Substitutions in a minibinder against a YdeI/OmpD-associated protein

Our target is the Bacteriocin-protection, YdeI or OmpD-Associated protein from Bacteroidota.

Here is its sequence: MEVKDGRPAIYCKTRKEWRKWLNENCETEKSIWLILHKKNSTKACVSLIEATEEAVCFGWIDSLCKKRDEESYYLTFTLRNPKRSNWSDRNIERAERMIEQGLMTGHGLKFIEIAKEKGKWKET

And here is the starting minibinder, our first reference: GLSLREQIDALDRQLDAALRAFKRRMSELAAEGFGNDSPEMREAVREYYREEKALRQRKAAVKRRLQ

In silico complex, binder last:
């Protein structure tokens, strides 16, 4: 398994592979590097958009980005802190789309409900 | 007819009831062995969100009339 700064790094060829990892690990792991490929790469890879969409479905969020090589980079995905996490307009919109598309899980919704209770969720 | 204040109170009760029903539904599905990524769980999440949003929108409309 590839390691970056003492943390595992994984590569997912598809959105489905990334969702599978999240579904299996979202409750037991706290962080992972996801290896993403730049647009100039020919290697099949889950897209940044897809990765962030799937993450919100399981209560995870992206953060730190680090260079890997000429065609790829690492993006950290971490479990949201349920009490301290802030919800940007972009993250709220993303979560709402995932719900409407039928992709949101009970795990992701739990974090949304906590955000509403703590006044972190902007109502329309 | 109900006053605007009474309408808000009724909508708040409906929101509370919807949340309790949803939590019960999630527990029932988990007890039946459905996982978080099962179609059954995802549909329950979707249905609750749509109901909750509609109730909140109705509540916001009533509140605007109190201004």
């Amino acid at each position: 398994m590839e390691v970056k700064d003492g943390r595992p790094a994984i590569y997912c060829k598809t959105r489905k592979e990334w969702r599978k990892w999240l579904n299996e690990n979202c409750e037991t792991e706290k962080s992972i590097w996801l290896i993403l490929h730049k647009k100039n790469s020919t290697k099949a890879c889950v897209s940044l958009i897809e990765a962030t969409e799937e993450a919100v479905c399981f209560g995870w969020i992206d953060s730190l980005c680090k260079k890997r090589d000429e065609e790829s980079y690492y993006l950290t995905f971490t479990l949201r802190n349920p009490k301290r996490s802030n919800w940007s307009d972009r993250n709220i919109e993303r979560a709402e789309r995932m719900i409407e598309q039928g992709l949101m899980t009970g795990h992701g919704l739990k974090f949304i409900e906590i955000a509403k209770e703590k006044g972190k969720w902007k109502e329309t | 007819g109900l006053s605007l204040r009474e309408q808000i109170d009724a909508l708040d009760r409906q929101l509370d009831a919807a949340l309790r029903a949803f939590k019960r539904r999630m527990s029932e599905l988990a007890a039946e062995g459905f996982g978080n990524d099962s179609p059954e769980m995802r549909e329950a999440v979707r249905e609750y969100y749509r109901e909750e949003k509609a109730l909140r929108q109705r509540k916001a409309a009533v509140k605007r009339r109190l201004q």

Every structure, and every verdict on whether binding rises, falls or holds, is computed rather than measured.

We begin with M41Q, V45K and Y49S, and predicted affinity worsens sharply. In the reference, V45 sits against the target's M104 and L109, while Y49 leans on its I99 and hydrogen-bonds to its E96. The mutant cannot be placed reliably, plausibly because it puts a charge on a greasy patch and removes an aromatic ring.

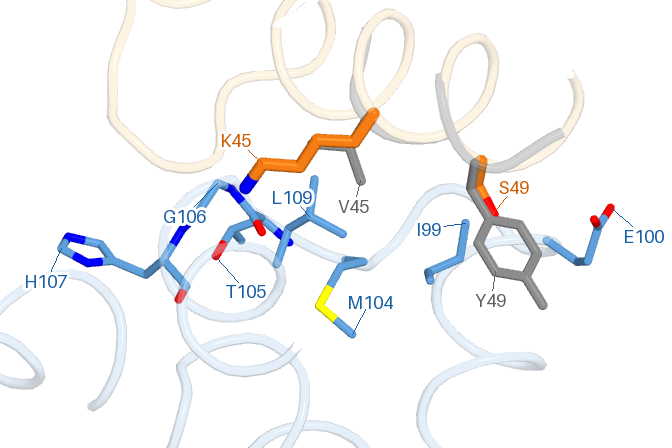
V45K and Y49S on the reference pose, with old side chains gray, new ones orange, and target residues including I99, M104 and L109 blue. Each close-up shows one of several predicted models, with close polar atoms joined by dashes; the description keeps to bonds found in a majority of the models.

R46A with E52R is predicted to be unfavorable. Alanine cannot make R46's hydrogen bond to the backbone of target E100, and arginine reverses the charge that pairs with target K116. With the pose uncertain, either could be responsible.

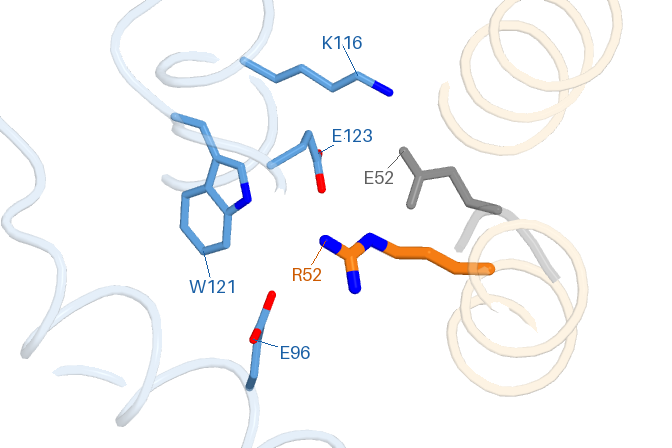
E52R beside target K116, W121 and E123.

For the L19V, R42K and R56K mutant, binding probably deteriorates. The original arginines touch the target's G102, L103 and E123. Lysine keeps their charge, so reach or shape may matter, but we have no dependable pose to check.

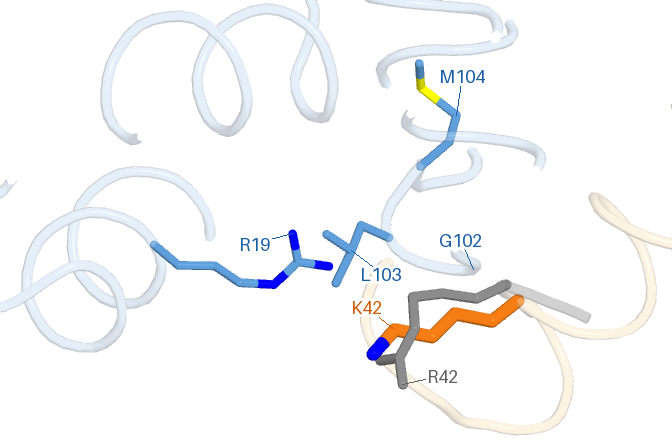
R42K near target R19, G102 and L103.

Next come Y49D and K53Q, a large predicted regression from the reference. K53 only grazes the target, so suspicion falls on trading the tyrosine for an acid beside target E96. No clear binding mode emerges.

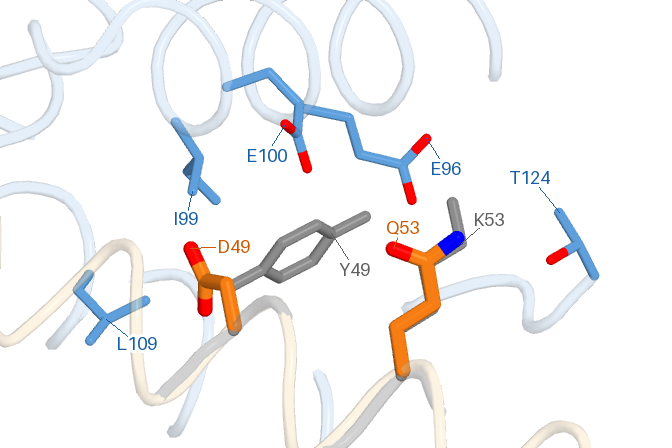
Y49D and K53Q on the reference pose, near target E96, I99 and T124.

With D37N, Y49P and K53Q in place, modelled binding is far weaker, and the pose is unresolved. Asparagine cannot keep D37's salt bridge to target R19, while proline removes the tyrosine ring and probably distorts the binder's second helix.

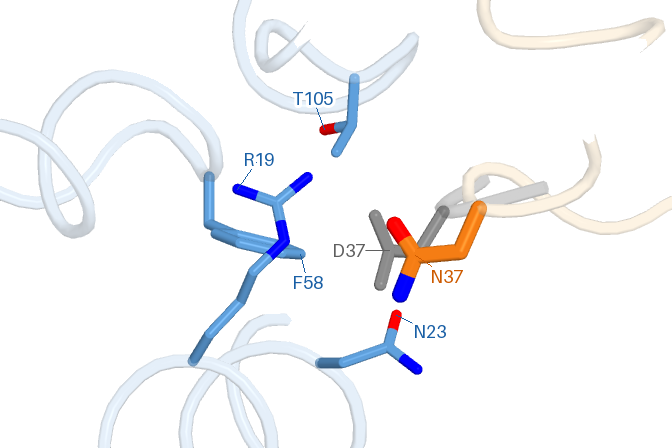
D37N on the reference pose, near target R19 and N23.

Now take F22Y and R42M: predicted affinity improves greatly. Y22 rests on target L109, as phenylalanine does. R42 sits near the target's positive R19; methionine removes that likely repulsion and, although it gives up a backbone hydrogen bond, extends packing from target G102 and L103 to M104 and T105. Binder D37 also switches partners, from target R19 to N23. The contacts point toward methionine, but neither substitution is tested alone. We carry both forward as the reference.

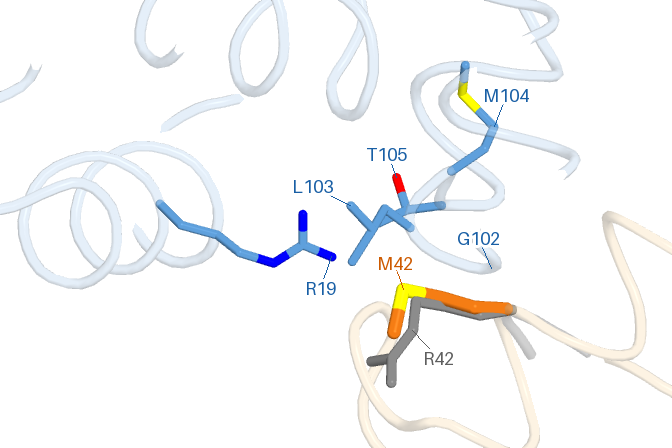
R42M beside target R19 and G102 through T105.

M42R, Y49D and K53Q together are computed to be strongly unfavorable, with no trustworthy pose. We can infer several costs: arginine returns near target R19, the ring at 49 goes, and K53 surrenders the salt bridge it now makes with target E96.

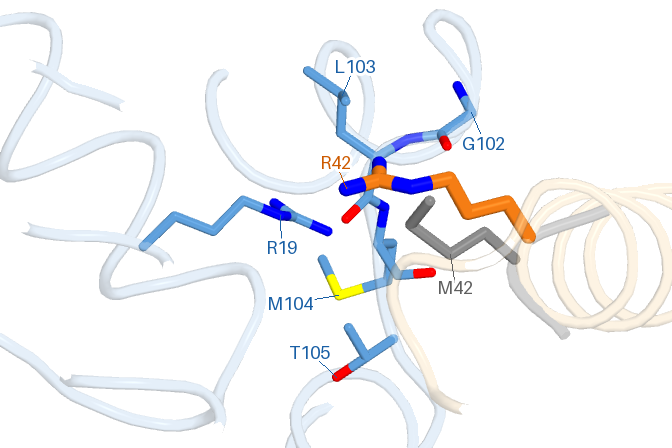
M42R on the reference pose, near target R19, L103 and M104.

For N36D with E52S, binding probably stays about the same. D36 keeps the hydrogen bond to target H107, though it lies near the acidic target E27. Serine loses the salt bridge to target K116, while binder Y48 and R56 pick up target E113, perhaps in compensation. We keep the reference.

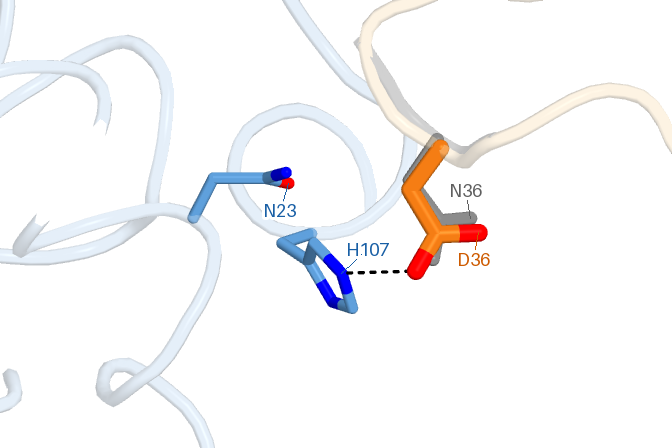
N36D with target N23 and H107.

V45P and R50K bring a large predicted setback. V45 nestles against target M104, T105 and L109, and R50 pairs with target E100. The mutant's placement is uncertain, but a proline could well disturb the helix that carries both positions.

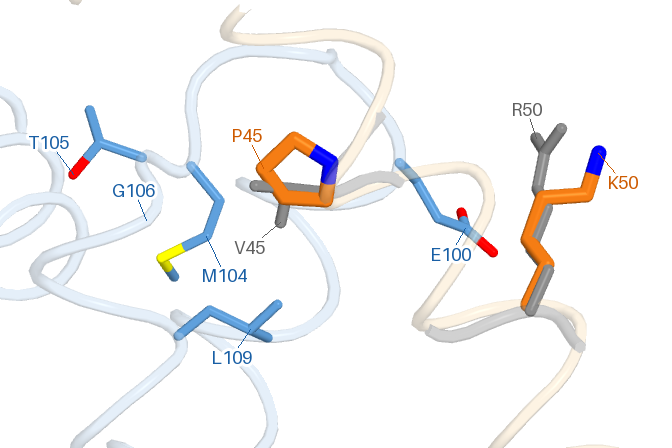
V45P and R50K near target E100, M104 and L109.

With R46A and R56Y, we expect much weaker binding than the reference, and no pose is convincing. R46 lies against target I99 and E100, and R56 pairs with target E123, so losing both arginines probably leaves these acids poorly matched.

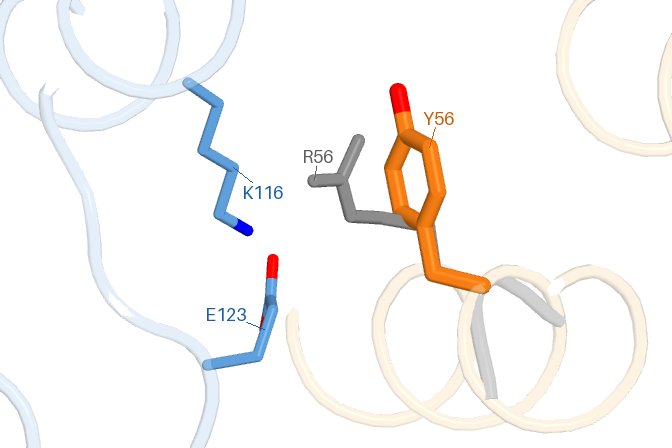
R56Y on the reference pose, beside target K116 and E123.

On to R50I and R56E, where predicted affinity worsens. The salt bridges to target E100 and E123 disappear, and neither new side chain finds a lasting partner, even though target K116 is nearby for the glutamate.

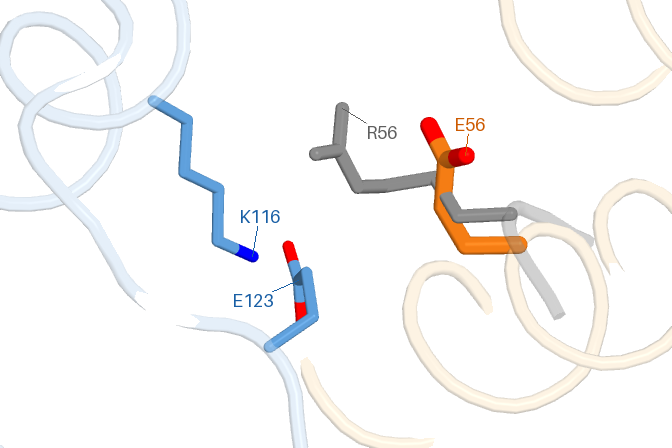
R56E with target K116 and E123.

The combination V45W, R46M and Y48W is predicted to be highly unfavorable. V45 and Y48 both touch target L109, where two tryptophans may simply be too bulky, and methionine cannot supply R46's hydrogen bond. Without a reliable pose, that remains inference.

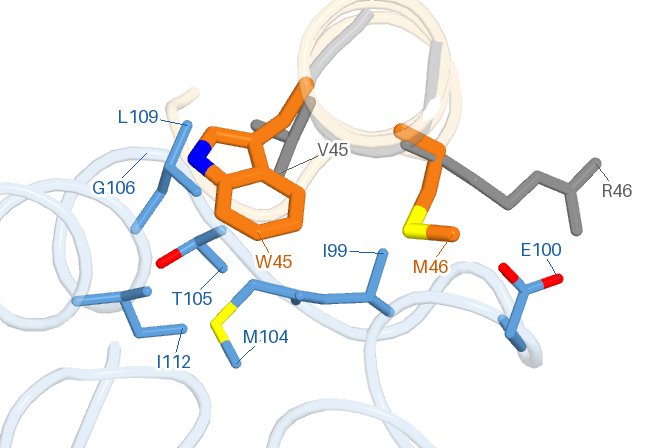
V45W and R46M on the reference pose, near target I99, E100, M104 and L109.

For M26L, V45Y and E52Q, binding probably deteriorates a great deal, and the pose is again in doubt. M26 only brushes target G106. Likelier causes are tyrosine crowding the valine's site and glutamine giving up the charge pair with target K116.

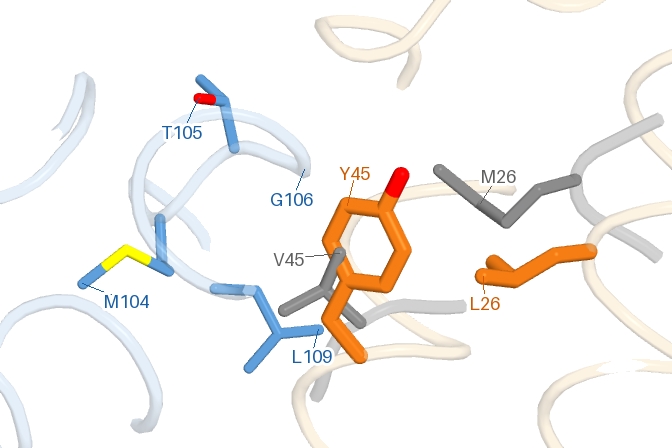
V45Y and M26L near target M104, G106 and L109.

M42W, V45F and R56K mark a steep predicted regression, with no settled placement. M42 and V45 share the target's M104 and T105, and enlarging both may prevent the helix from lying close.

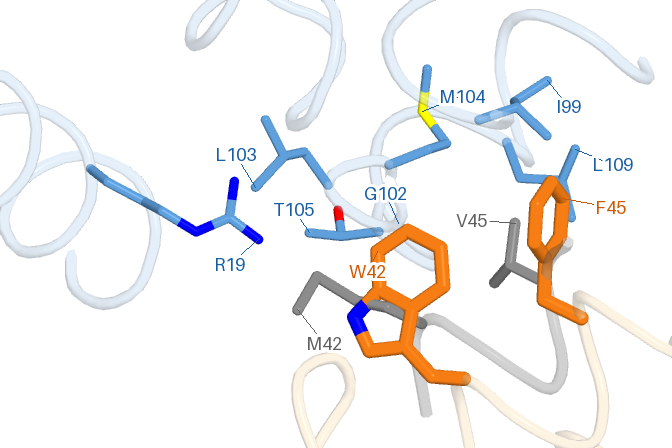
M42W and V45F near target G102 through T105 and L109.

With D37H, R50K and R56Y, computed binding is far weaker. Here the binder shifts. Position 37 leaves target N23 for T105 and G106, K50 misses target E100, and Y56 touches target K122 in place of the salt bridge to E123. Binder Y22 and N36 lose their partners too, and the new contacts apparently do not make up for it.

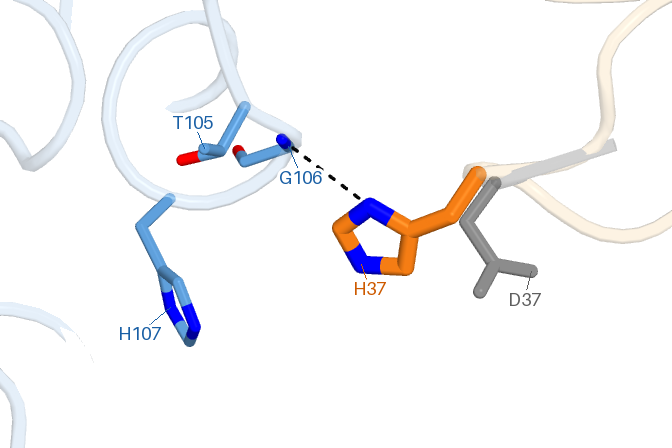
D37H near target T105, G106 and H107, with the old binder laid onto the new pose.

Now consider A44V, R50H and K63R: predicted affinity improves. H50 hydrogen-bonds to target E100, and binder R46 trades its backbone hydrogen bond for the salt bridge to that glutamate. Y49 also gains contact with target W121. Positions 44 and 63 make no persistent target contact before or after, so the contacts cannot explain any part they play. All three substitutions enter the reference.

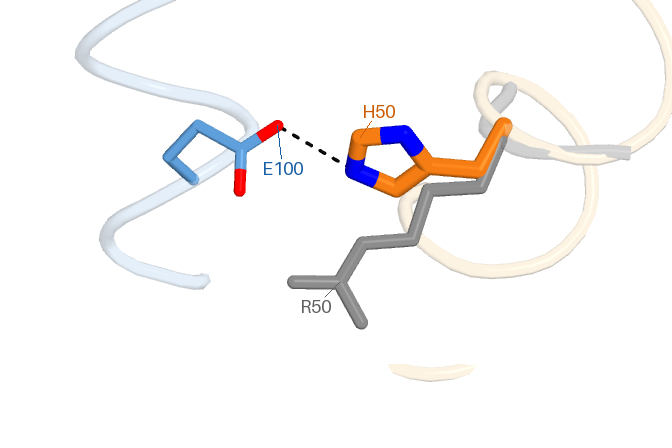
R50H beside target E100.

N36F, R46W and R56W are modelled as strongly unfavorable. The binder adopts a different pose: position 36 moves from target H107 to E96, I99 and E100, position 46 moves over to target L109 and E113, and W56 has no stable partner. The polar side chains they replace may help set the orientation.

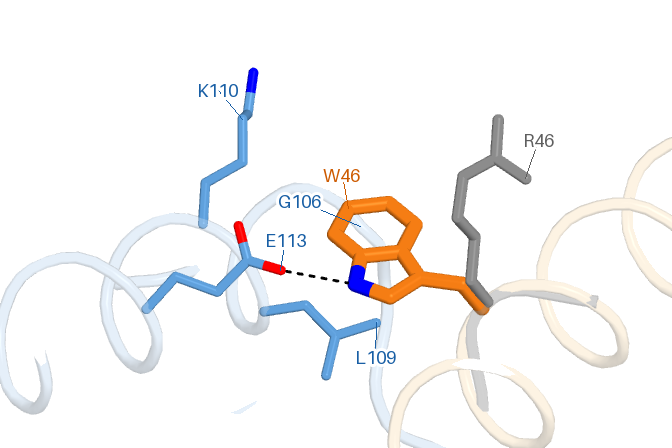
R46W near target G106, L109 and E113, with the old binder laid onto the new pose.

The best design therefore carries F22Y, R42M, A44V, R50H and K63R. Its interface is confidently modelled, and it is predicted to bind far better than the start.

Here is its sequence: GLSLREQIDALDRQLDAALRAYKRRMSELAAEGFGNDSPEMMEVVREYYHEEKALRQRKAAVRRRLQ

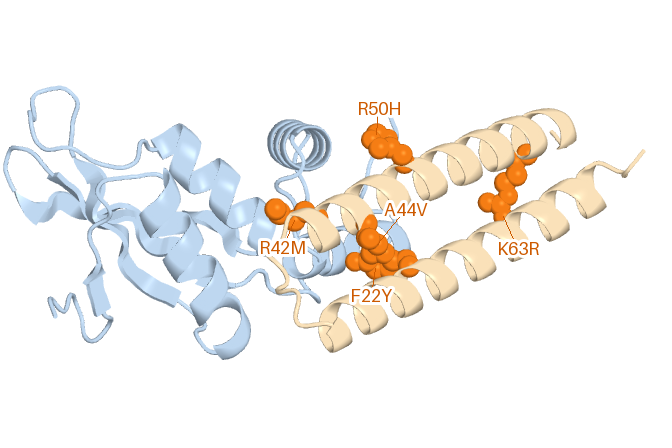
The whole final complex, with the target pale blue, the binder pale orange, and side chains that differ from the start as orange spheres.

So what does this target want? The predictions favor a helix with modest hydrophobic side chains at its center: methionine at 42 against target G102 through T105, and valine at 45 against target M104, T105 and L109. Binder Y22 and Y48 also cover that leucine, while Y49 offers a ring to target I99 and W121 and a hydrogen bond to target E96.

Around that core, they favor polar partners: R46 and H50 for target E100, K53 for target E96, R56 for target E123, and a small hydrogen-bonding residue at 36 for target H107. The salt bridge from binder E52 looks dispensable, at least alongside N36D.

They disfavor proline in the contact helix, bulk or charge at 45, loss of the tyrosine at 49, replacement of the arginines at 46 and 56, and probably positive charge beside target R19. Because every mutant combines substitutions, each of these preferences is an inference from the overall pattern.